# Substitutions in a minibinder against tRNA-splicing endonuclease

The binder covers a strand near the target's C-terminus, a largely nonpolar patch beside it, and a nearby cluster of aromatic side chains. The target is the tRNA-splicing endonuclease from the TACK group, possibly just one domain of it.

Target sequence: MVDEKALQKYEAHLTGSRIVVWDEKQARQLYKEGFYGKPINVKKPKSAEDVTSPLELSLTEALYLLEKGVLKVLREDGREMPVEELKKLAEESYRLFNDLYLVYKDLRDRGYVVKPGMKFGADFAVYQYGPGIDHAPFIVHVVPSSAKLDPIEIVRAGRLSHTVKKKFVIATISGDKVNYFVFSWRRM

Starting binder: SPRILDLEITDKDGKVYRIRINLDDPEEKREKKIMFGLILLNMNGTEESLERLKKDGVTHDKENNTTSITLPGGILTEIKAPVDELWEVVSQ

Predicted complex (target, then binder):
């Protein structure tokens, strides 16, 4: 019998609809490893050393970490929440959760740091190393799988939220595969 | 007129699109039209349309899935799709 899971376990608790890593050391390590979550009492941490509070995970982040086997999520009754139950909760909480999660997972599996893109008018802001390390993120908009893949629908999903020199990315879904359209502007 | 860019695009289903871009329009309106044209050309534009539009600054690199337009002022707008090596493209 061989232990093939040499992964540090993190523990989060589900309280209502919120998923929180209460242990400050675990919160700091999770933030260090991939900029996961949002510290409850620290507004804009510059680095993992600034994470001096519990860390709130989105359902997307929690599901990803649970599927990778590095996180366990305890329900209010103290029992572990299986992957399937957390996924169902997330699907019930977000209208387009499955589409967003497919793209989130694809980007994370490629090694990117994936943050919410709301302040850029996008679904995701994506970094190679992280905020405060990279000069700028690239912005990702997700086309819902229910939309037809044609130029008009792709333009609608793209939303014009970029007047700077950030890469502009549209993600589309074909079955379970994510496809990317990359726009760029440069002066020649 | 150097302030008006007219793109006439025939797609592979035979439908013809005419996109008139006024370079003096607000940036958002102009960018939406450019983006629509580039997506249309990259996904479904005929070889005839791509060849004809070279005079308007359009280039298409089939091997790299890239369609570009160079606007007055030397500004290149480009779409690349599909992208297999996302990191390499976004890290340029």
């Amino acid at each position: 019998m061989v232990d093939e899971k040499a992964l540090q376990k993190y523990e989060a608790h589900l309280t209502g609809s919120r998923i929180v890593v209460w242990d400050e050391k675990q919160a700091r390590q999770l933030y260090k490893e991939g900029f996961y979550g949002k510290p409850i009492n620290v507004k804009k941490p510059k680095s993992a050393e600034d994470v001096t509070s519990p860390l709130e995970l989105s359902l997307t982040e929690a599901l990803y970490l649970l599927e990778k086997g590095v996180l366990k999520v305890l329900r209010e009754d103290g029992r572990e929440m299986p992957v399937e139950e957390l996924k169902k909760l997330a699907e019930e909480s977000y209208r387009l959760f499955n589409d967003l999660y497919l793209v989130y997972k694809d980007l994370r599996d490629r090694g990117y740091v994936v943050k919410p893109g709301m302040k850029f008018g996008a679904d995701f802001a994506v970094y190679q190393y992280g905020p405060g390390i990279d000069h700028a993120p690239f912005i990702v908009h997700v086309v819902p799988s229910s939309a037809k893949l044609d130029p008009i629908e792709i333009v609608r999903a793209g939303r014009l939220s970029h007047t700077v020199k950030k890469k502009f990315v549209i993600a589309t879904i074909s079955g379970d595969k994510v496809n990317y359209f990359v726009f760029s502007w440069r002066r020649m | 007129s150097p302030r008006i860019l007219d793109l006439e695009i025939t797609d592979k289903d035979g439908k013809v699109y005419r996109i008139r871009i006024n370079l003096d329009d607000p940036e958002e309106k102009r960018e939406k039209k450019i983006m629509f044209g580039l997506i249309l050309l990259n996904m479904n534009g005929t070889e005839e349309s791509l060849e004809r539009l070279k005079k308007d600054g359009v280039t298409h690199d089939k091997e790299n899935n890239t369609t570009s337009i160079t606007l007055p002022g030397g500004i290149l707008t480009e779409i690349k799709a599909p992208v297999d090596e996302l990191w390499e493209v976004v890290s340029q």

All structures and binding changes here come from computational prediction, not from laboratory measurement.

The binder has 92 residues, and every residue numbered above 100 belongs to the target. Binder helix 1 lies on the nonpolar patch, strand 5 pairs with the target strand, and helix 3 meets the aromatic cluster. Each mutant is compared with its parent, the best design so far.

## 1. M43A and D84W

Problem: What happens with M43A in helix 1 and D84W in the loop before helix 3?

Solution: Predicted binding is far weaker. Met43 rests against Pro151, Ile154 and Phe181, while the Asp84 backbone hydrogen-bonds to Arg110. Alanine probably leaves a hydrophobic gap, but the mutant cannot be placed reliably, and either substitution could be responsible.

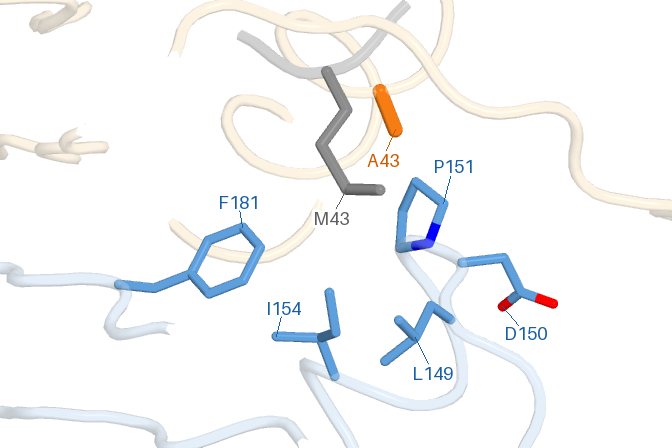
M43A laid onto the parent's pose near Pro151, Ile154 and Phe181, with the old side chain gray, the new one orange and target residues blue. Each close-up shows one of several predicted models, with close polar atoms joined by dashes; the discussion ignores those that don't recur across predictions.

## 2. I39L and W87H

Problem: How do I39L in helix 1 and W87H in helix 3 fare?

Solution: The mutant ranks higher and becomes the parent. Leu39 keeps Pro151 and Ile154 but shifts from Phe183 to Phe181. Trp87 lay against Tyr112 and bonded to it through the backbone; His87 uses its side chain for a hydrogen bond, keeps Gln128 and adds Phe138. A smaller, polar ring may suit this partly polar site, though the two effects are not separated.

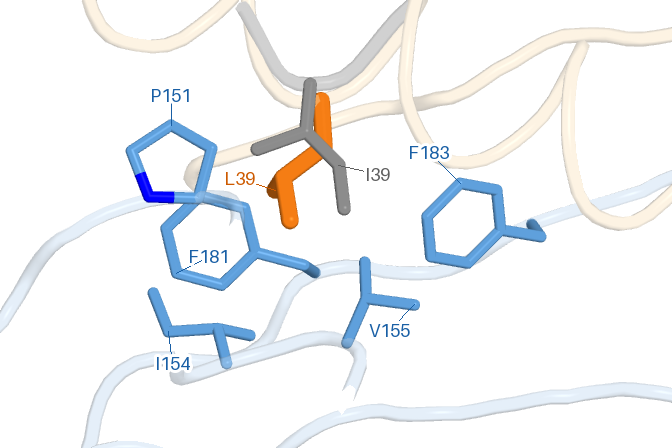
I39L beside target Pro151, Ile154, Phe181 and Phe183.

## 3. N44L and H87S

Problem: What follows from N44L in helix 1 with H87S in helix 3?

Solution: Computed binding goes down. Asn44 only grazes Pro151, and Leu44 finds no lasting partner. Ser87 has a backbone hydrogen bond to Tyr112 but gives up histidine's packing against Gln128 and Phe138, suggesting that serine is too small here.

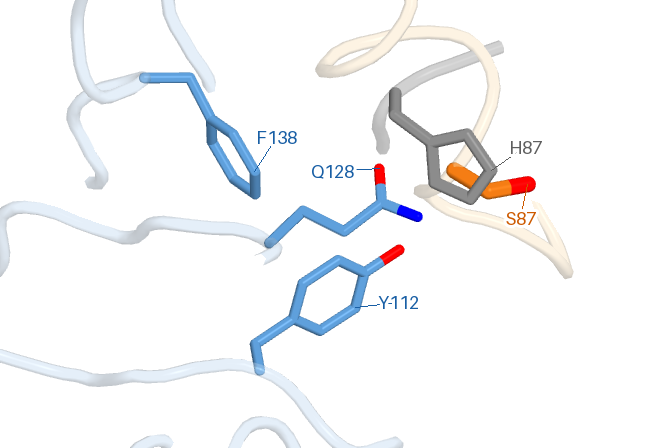
H87S beside target Tyr112, Gln128 and Phe138.

## 4. G74A and E78Q

Problem: What do G74A and E78Q do in strand 5?

Solution: They are predicted to be very harmful. In the parent, Gly74 and Glu78 pair with the backbones of Met188 and Ser184, and Glu78 forms a salt bridge with Arg186. Glutamine removes that charge, and alanine may restrict the backbone, but without a dependable model of the mutant complex both explanations are tentative.

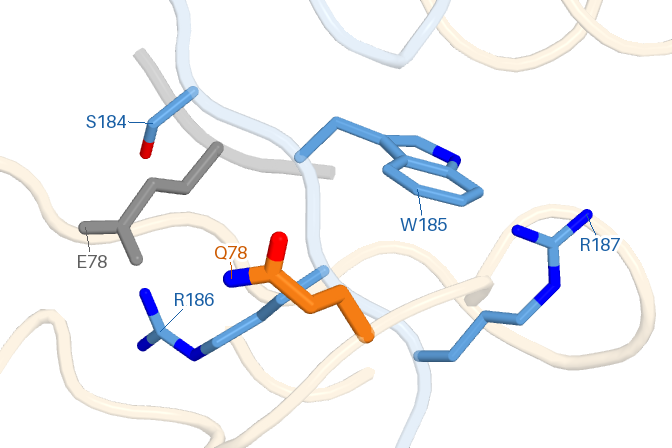
E78Q laid onto the parent's pose near target Ser184 and Arg186.

## 5. L76I and K80T

Problem: How does strand 5 respond to L76I and K80T?

Solution: The modelled interface improves, and both are carried forward. Ile76 keeps leucine's contacts with Arg186 and Met188, and Thr80 keeps the backbone pairing with Val182. Between them, Glu78 gains a hydrogen bond to Ser184. Both new residues are beta-branched, a shape that favors strands, so they may steady the existing pairing.

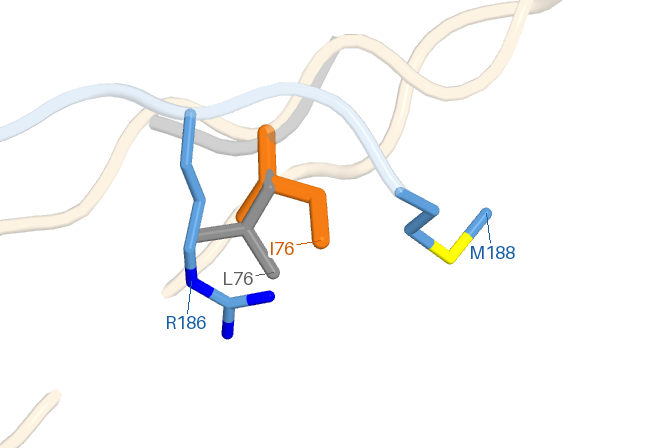
L76I beside target Arg186 and Met188.

## 6. E31N and I76W

Problem: What is the effect of E31N in helix 1 with I76W in strand 5?

Solution: The mutant ranks far lower. Residue 31 moves from His162 to Trp185. Trp76 holds on to Arg186 but loses Met188, and the hydrogen bond Glu78 had gained disappears. The bulky ring may fit the paired strands poorly, though the lost charge at 31 could also matter.

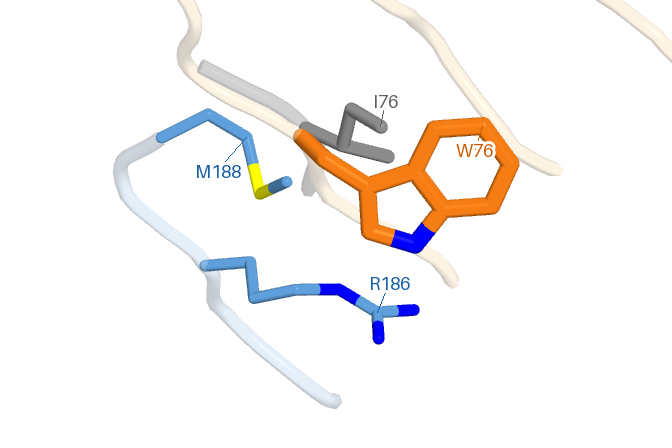
I76W beside target Arg186 and Met188.

## 7. E31S and H87I

Problem: And E31S in helix 1 with H87I in helix 3?

Solution: Computed binding drops sharply. Ser31 touches Val164 instead of His162. Ile87 retains the backbone bond to Tyr112 and adds packing against Tyr112 and Gln128, while its neighbors Leu86 and Val90 lose Arg110 and Tyr112, respectively. These exchanges do not clearly explain so large a drop.

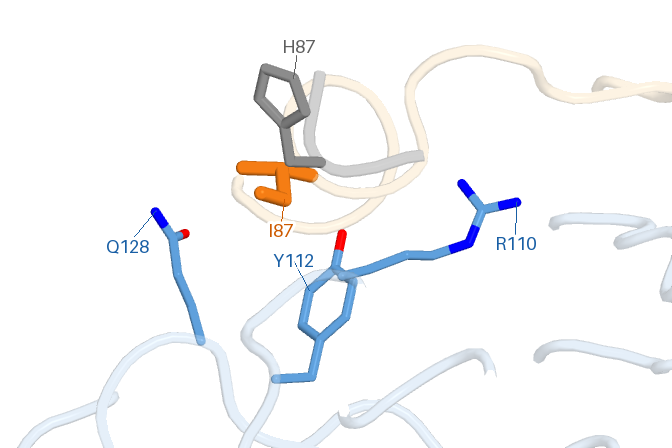
H87I beside target Arg110, Tyr112 and Gln128.

## 8. T80F and L86I

Problem: Where do T80F in strand 5 and L86I in helix 3 leave the design?

Solution: Predicted binding is much weaker, with no trustworthy placement on the target. The parent's Thr80 pairs with Val182, and Leu86 lies against Arg110 and Tyr180. Phenylalanine might crowd the strand's end, or beta-branched isoleucine might sit poorly in the helix.

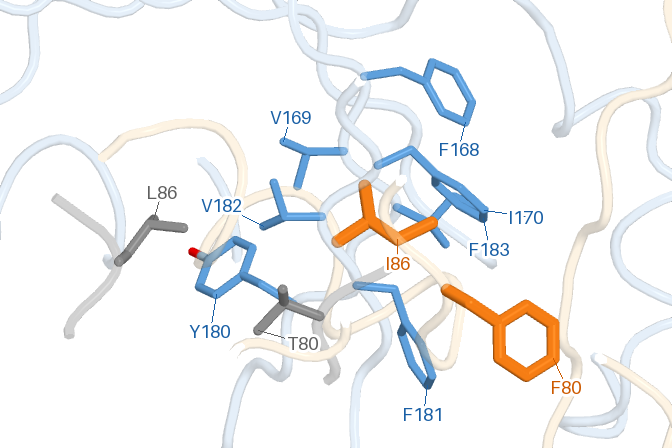
L86I and T80F laid onto the parent's pose near target Tyr180, Phe181 and Val182.

## 9. E31K and V83A

Problem: What comes of E31K in helix 1 and V83A in the loop?

Solution: The modelled interface deteriorates. Ala83 keeps valine's contact with Tyr180 and adds a backbone bond to it, plus packing on Val182. However, Lys31 leaves His162 for Trp185, and His87 loses its backbone bond to Tyr112. Reversing the charge near a rather basic target surface may outweigh the loop's gains.

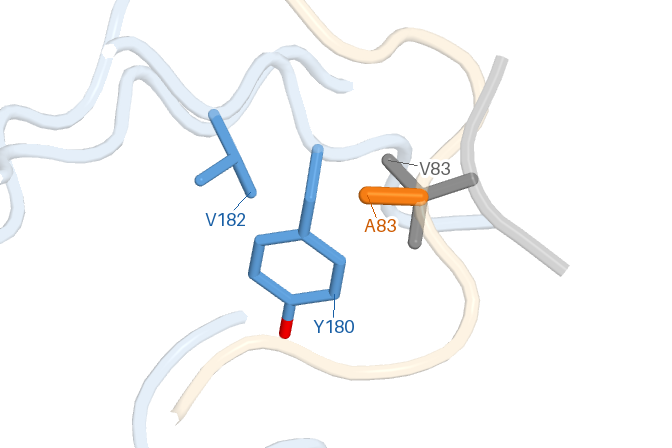
V83A beside target Tyr180 and Val182.

## 10. T77F and T80D

Problem: What if strand 5 carries T77F and T80D?

Solution: The pair is predicted to be strongly harmful. Phe77 settles against Trp185, which threonine only brushed, and Asp80 still pairs with Val182, but Glu78 loses a hydrogen bond to Ser184. Aspartate is a poor strand former and may loosen this segment.

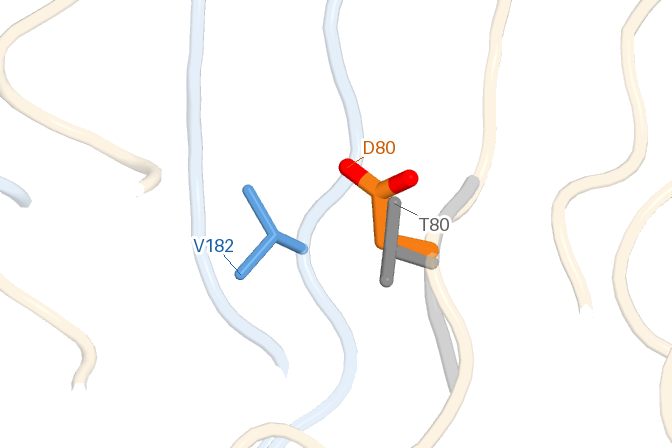
T80D beside target Val182.

## 11. E31Y and M35I

Problem: How do E31Y and M35I, both in helix 1, compare with the parent?

Solution: They rank far lower. Tyr31 trades His162 for Thr163 and a hydrogen bond to the Val164 backbone. Ile35 keeps methionine's partners, Leu160, Phe168 and Phe183. The larger change in contacts is at 31, which points tentatively to the tyrosine.

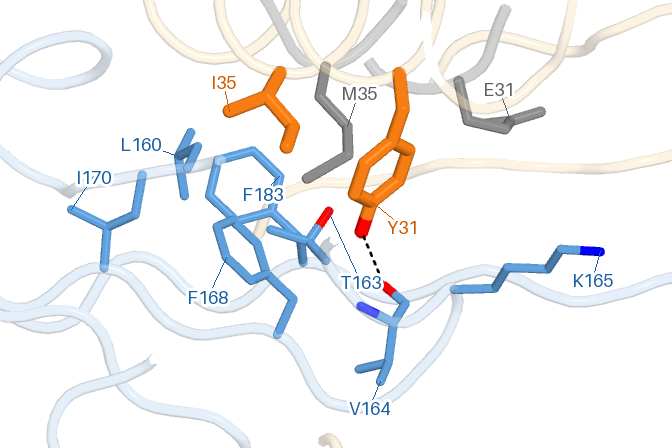
M35I and E31Y beside target Leu160, Thr163, Val164, Phe168 and Phe183.

## 12. F36L and V89P

Problem: What results from F36L in helix 1 and V89P in helix 3?

Solution: Computed binding falls steeply. Leu36 reaches Pro151, Ile152 and Val155, as phenylalanine did. Pro89 loses valine's hold on Val182, and neighboring Val90 comes away from Tyr112 and Phe138. Proline lacks the backbone hydrogen that helices use, so it plausibly distorts helix 3.

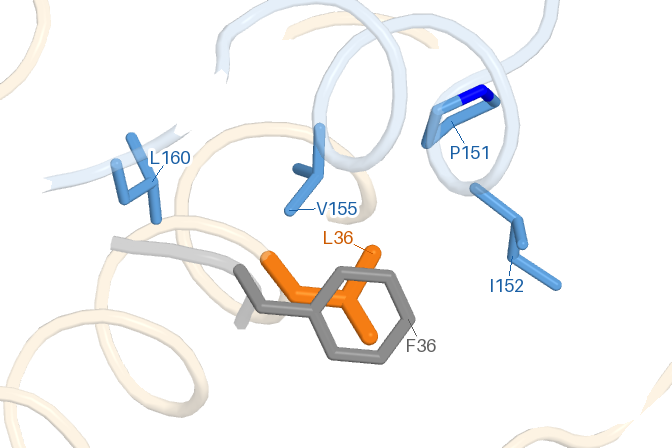
F36L beside target Pro151, Ile152 and Val155.

## 13. M43G and I76L

Problem: What about M43G in helix 1 with the reversion I76L in strand 5?

Solution: Predicted binding is far weaker, and no convincing complex emerges. Glycine removes the side chain that covers Asp150, Pro151, Ile154 and Phe181, and it also destabilizes helices. Leu76 made the same contacts as isoleucine in earlier parents, so M43G is the likelier main cause.

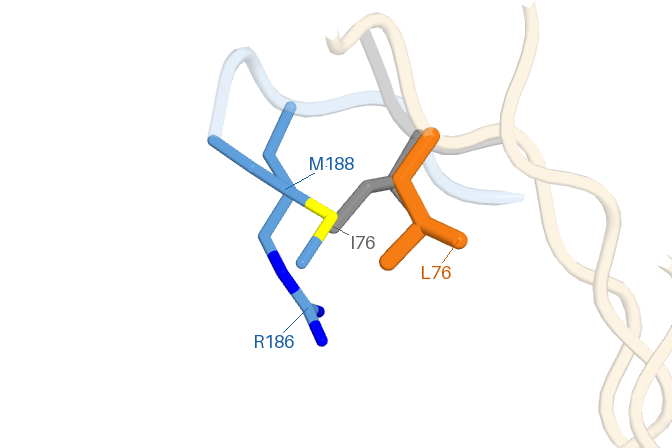
I76L near target Arg186 and Met188.

## 14. M35R and F36W

Problem: How does helix 1 take M35R and F36W?

Solution: The modelled interface deteriorates badly. Arg35 keeps Phe168 and Phe183 but loses Leu160, while Trp36 keeps Val155 but loses Pro151 and Ile152. A charge is probably costly among these nonpolar groups, and tryptophan may be too broad for phenylalanine's place.

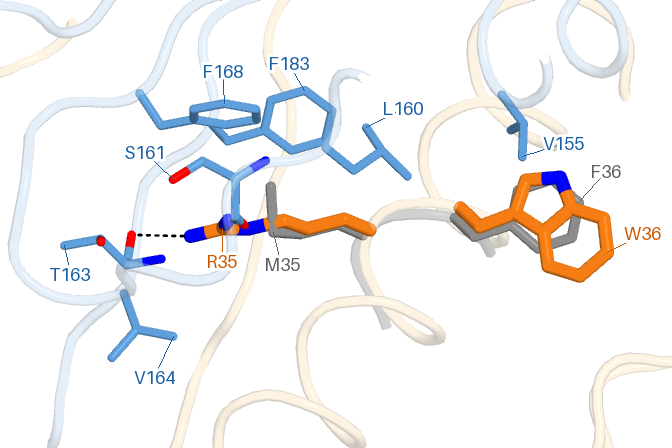
M35R and F36W beside target Val155, Leu160, Phe168 and Phe183.

## 15. M35L and I79T

Problem: What changes with M35L in helix 1 and I79T in strand 5?

Solution: The mutant ranks much lower. Leu35 adds Val164 to methionine's contacts. Thr79 loses isoleucine's packing against Phe181 and Phe183 and pairs with the Val182 backbone, while Gly73 replaces Gly74 opposite Met188. The strand appears to slip by one residue, perhaps for want of a hydrophobic anchor at 79.

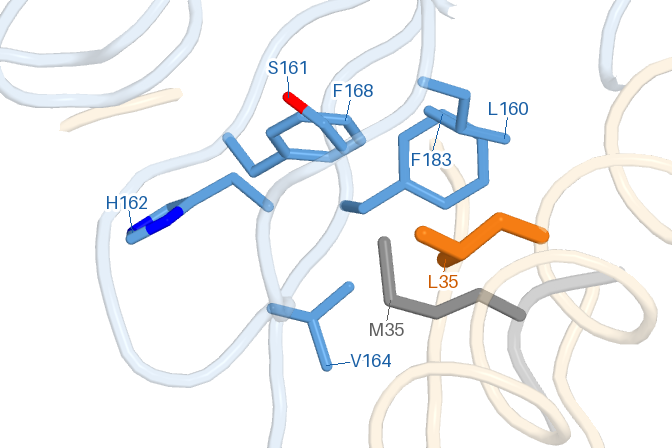
M35L beside target Leu160, Val164, Phe168 and Phe183.

## 16. M35I and N44Y

Problem: What happens when M35I is paired with N44Y in helix 1?

Solution: Predicted binding is stronger, making this the new parent. Ile35 preserves the contacts with Leu160, Phe168 and Phe183, and nearby Leu38 gains Phe183. Tyr44 lies against Pro151, which asparagine scarcely reached. Aromatic rings stack well on proline, a plausible contribution, although neither substitution is tested alone. The result also strengthens the case against E31Y in mutant 11.

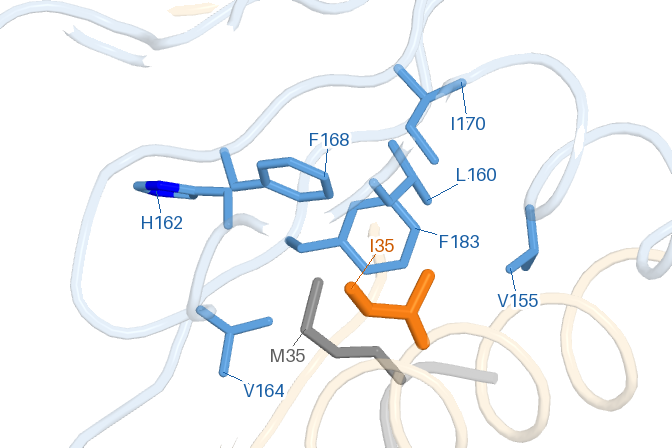
M35I beside target Leu160, Phe168 and Phe183.

## 17. I35L and Y44M

Problem: How do I35L and Y44M do at the same two positions?

Solution: Computed binding goes down. Leu35 keeps isoleucine's partners and adds Val164, and Met44 still touches Pro151. The contacts alone do not account for the decline; side-chain shape or the missing ring may matter.

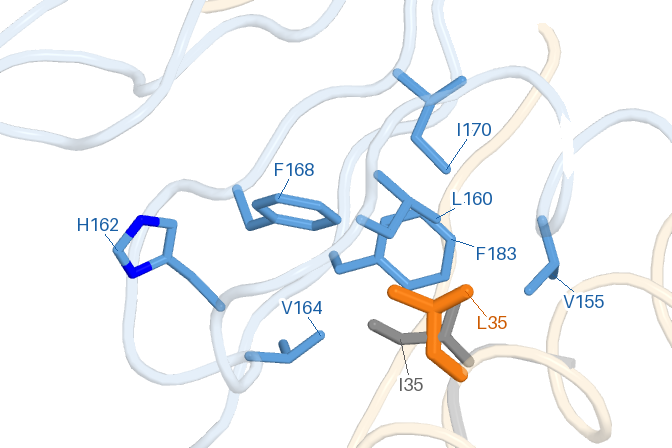
I35L beside target Leu160, Val164, Phe168 and Phe183.

## 18. T77V and L86F

Problem: What do T77V in strand 5 and L86F in helix 3 bring?

Solution: They are predicted to be harmless, ranking about level with the parent, which is retained. Val77, like threonine, only skims Ser184 and Trp185. Phe86 keeps Tyr112, Phe138 and Tyr180 as packing partners, exchanges Val169 for Leu107 and loses the backbone bond to Tyr112. This site seems to accept either hydrophobic side chain.

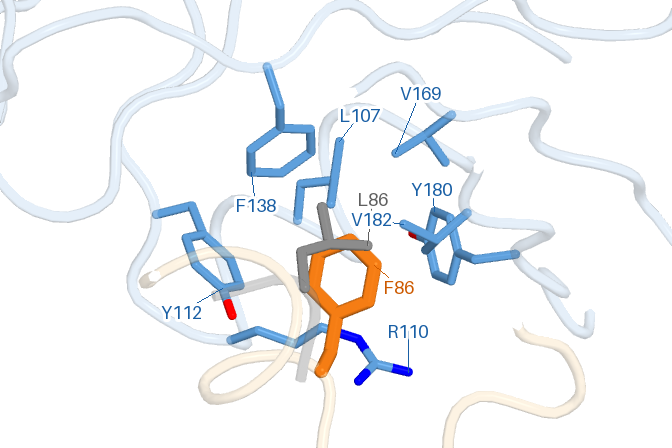
L86F beside target Leu107, Tyr112, Phe138 and Tyr180.

## What this target wants from a binder

The best design is mutant 16, which carries M35I, I39L, N44Y, L76I, K80T and W87H. It ranks far higher than the starting binder, and its interface is predicted with confidence.

Final binder: SPRILDLEITDKDGKVYRIRINLDDPEEKREKKIIFGLLLLNMYGTEESLERLKKDGVTHDKENNTTSITLPGGIITEITAPVDELHEVVSQ

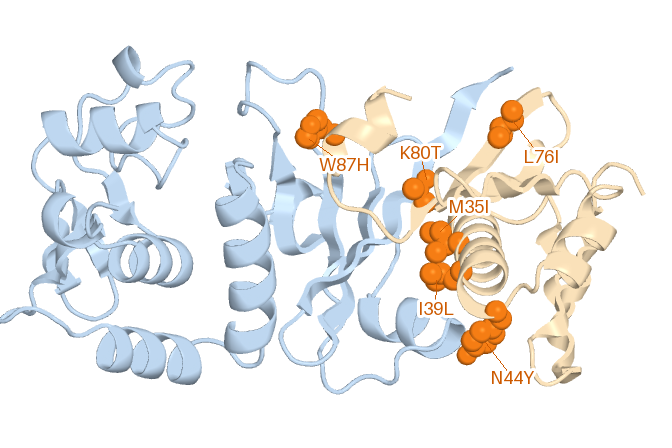
The final complex, with the target pale blue, the binder pale orange and side chains that differ from the start as orange spheres.

On helix 1, the predictions favor a closely fitted hydrophobic face: Ile35 against target Leu160, Phe168 and Phe183, with Phe36, Leu39, a long Met43 and an aromatic Tyr44 around target Pro151. They also favor keeping Glu31, since every mutant replacing it ranks lower, although always alongside another substitution.

On strand 5, they favor backbone pairing along target Val182 to Met188, with glycine at 74, beta-branched residues at 76 and 80, an acid at 78 facing Arg186, and a hydrophobic anchor at 79. On helix 3, leucine or phenylalanine at 86 and histidine at 87 suit the surface around target Tyr112.

With the caution that all substitutions come in pairs, the predictions disfavor shortening Met43, placing a charge at 35, adding large rings at 76 or 80, making 79 polar, and putting proline in helix 3. An extra contact alone does not ensure stronger predicted binding.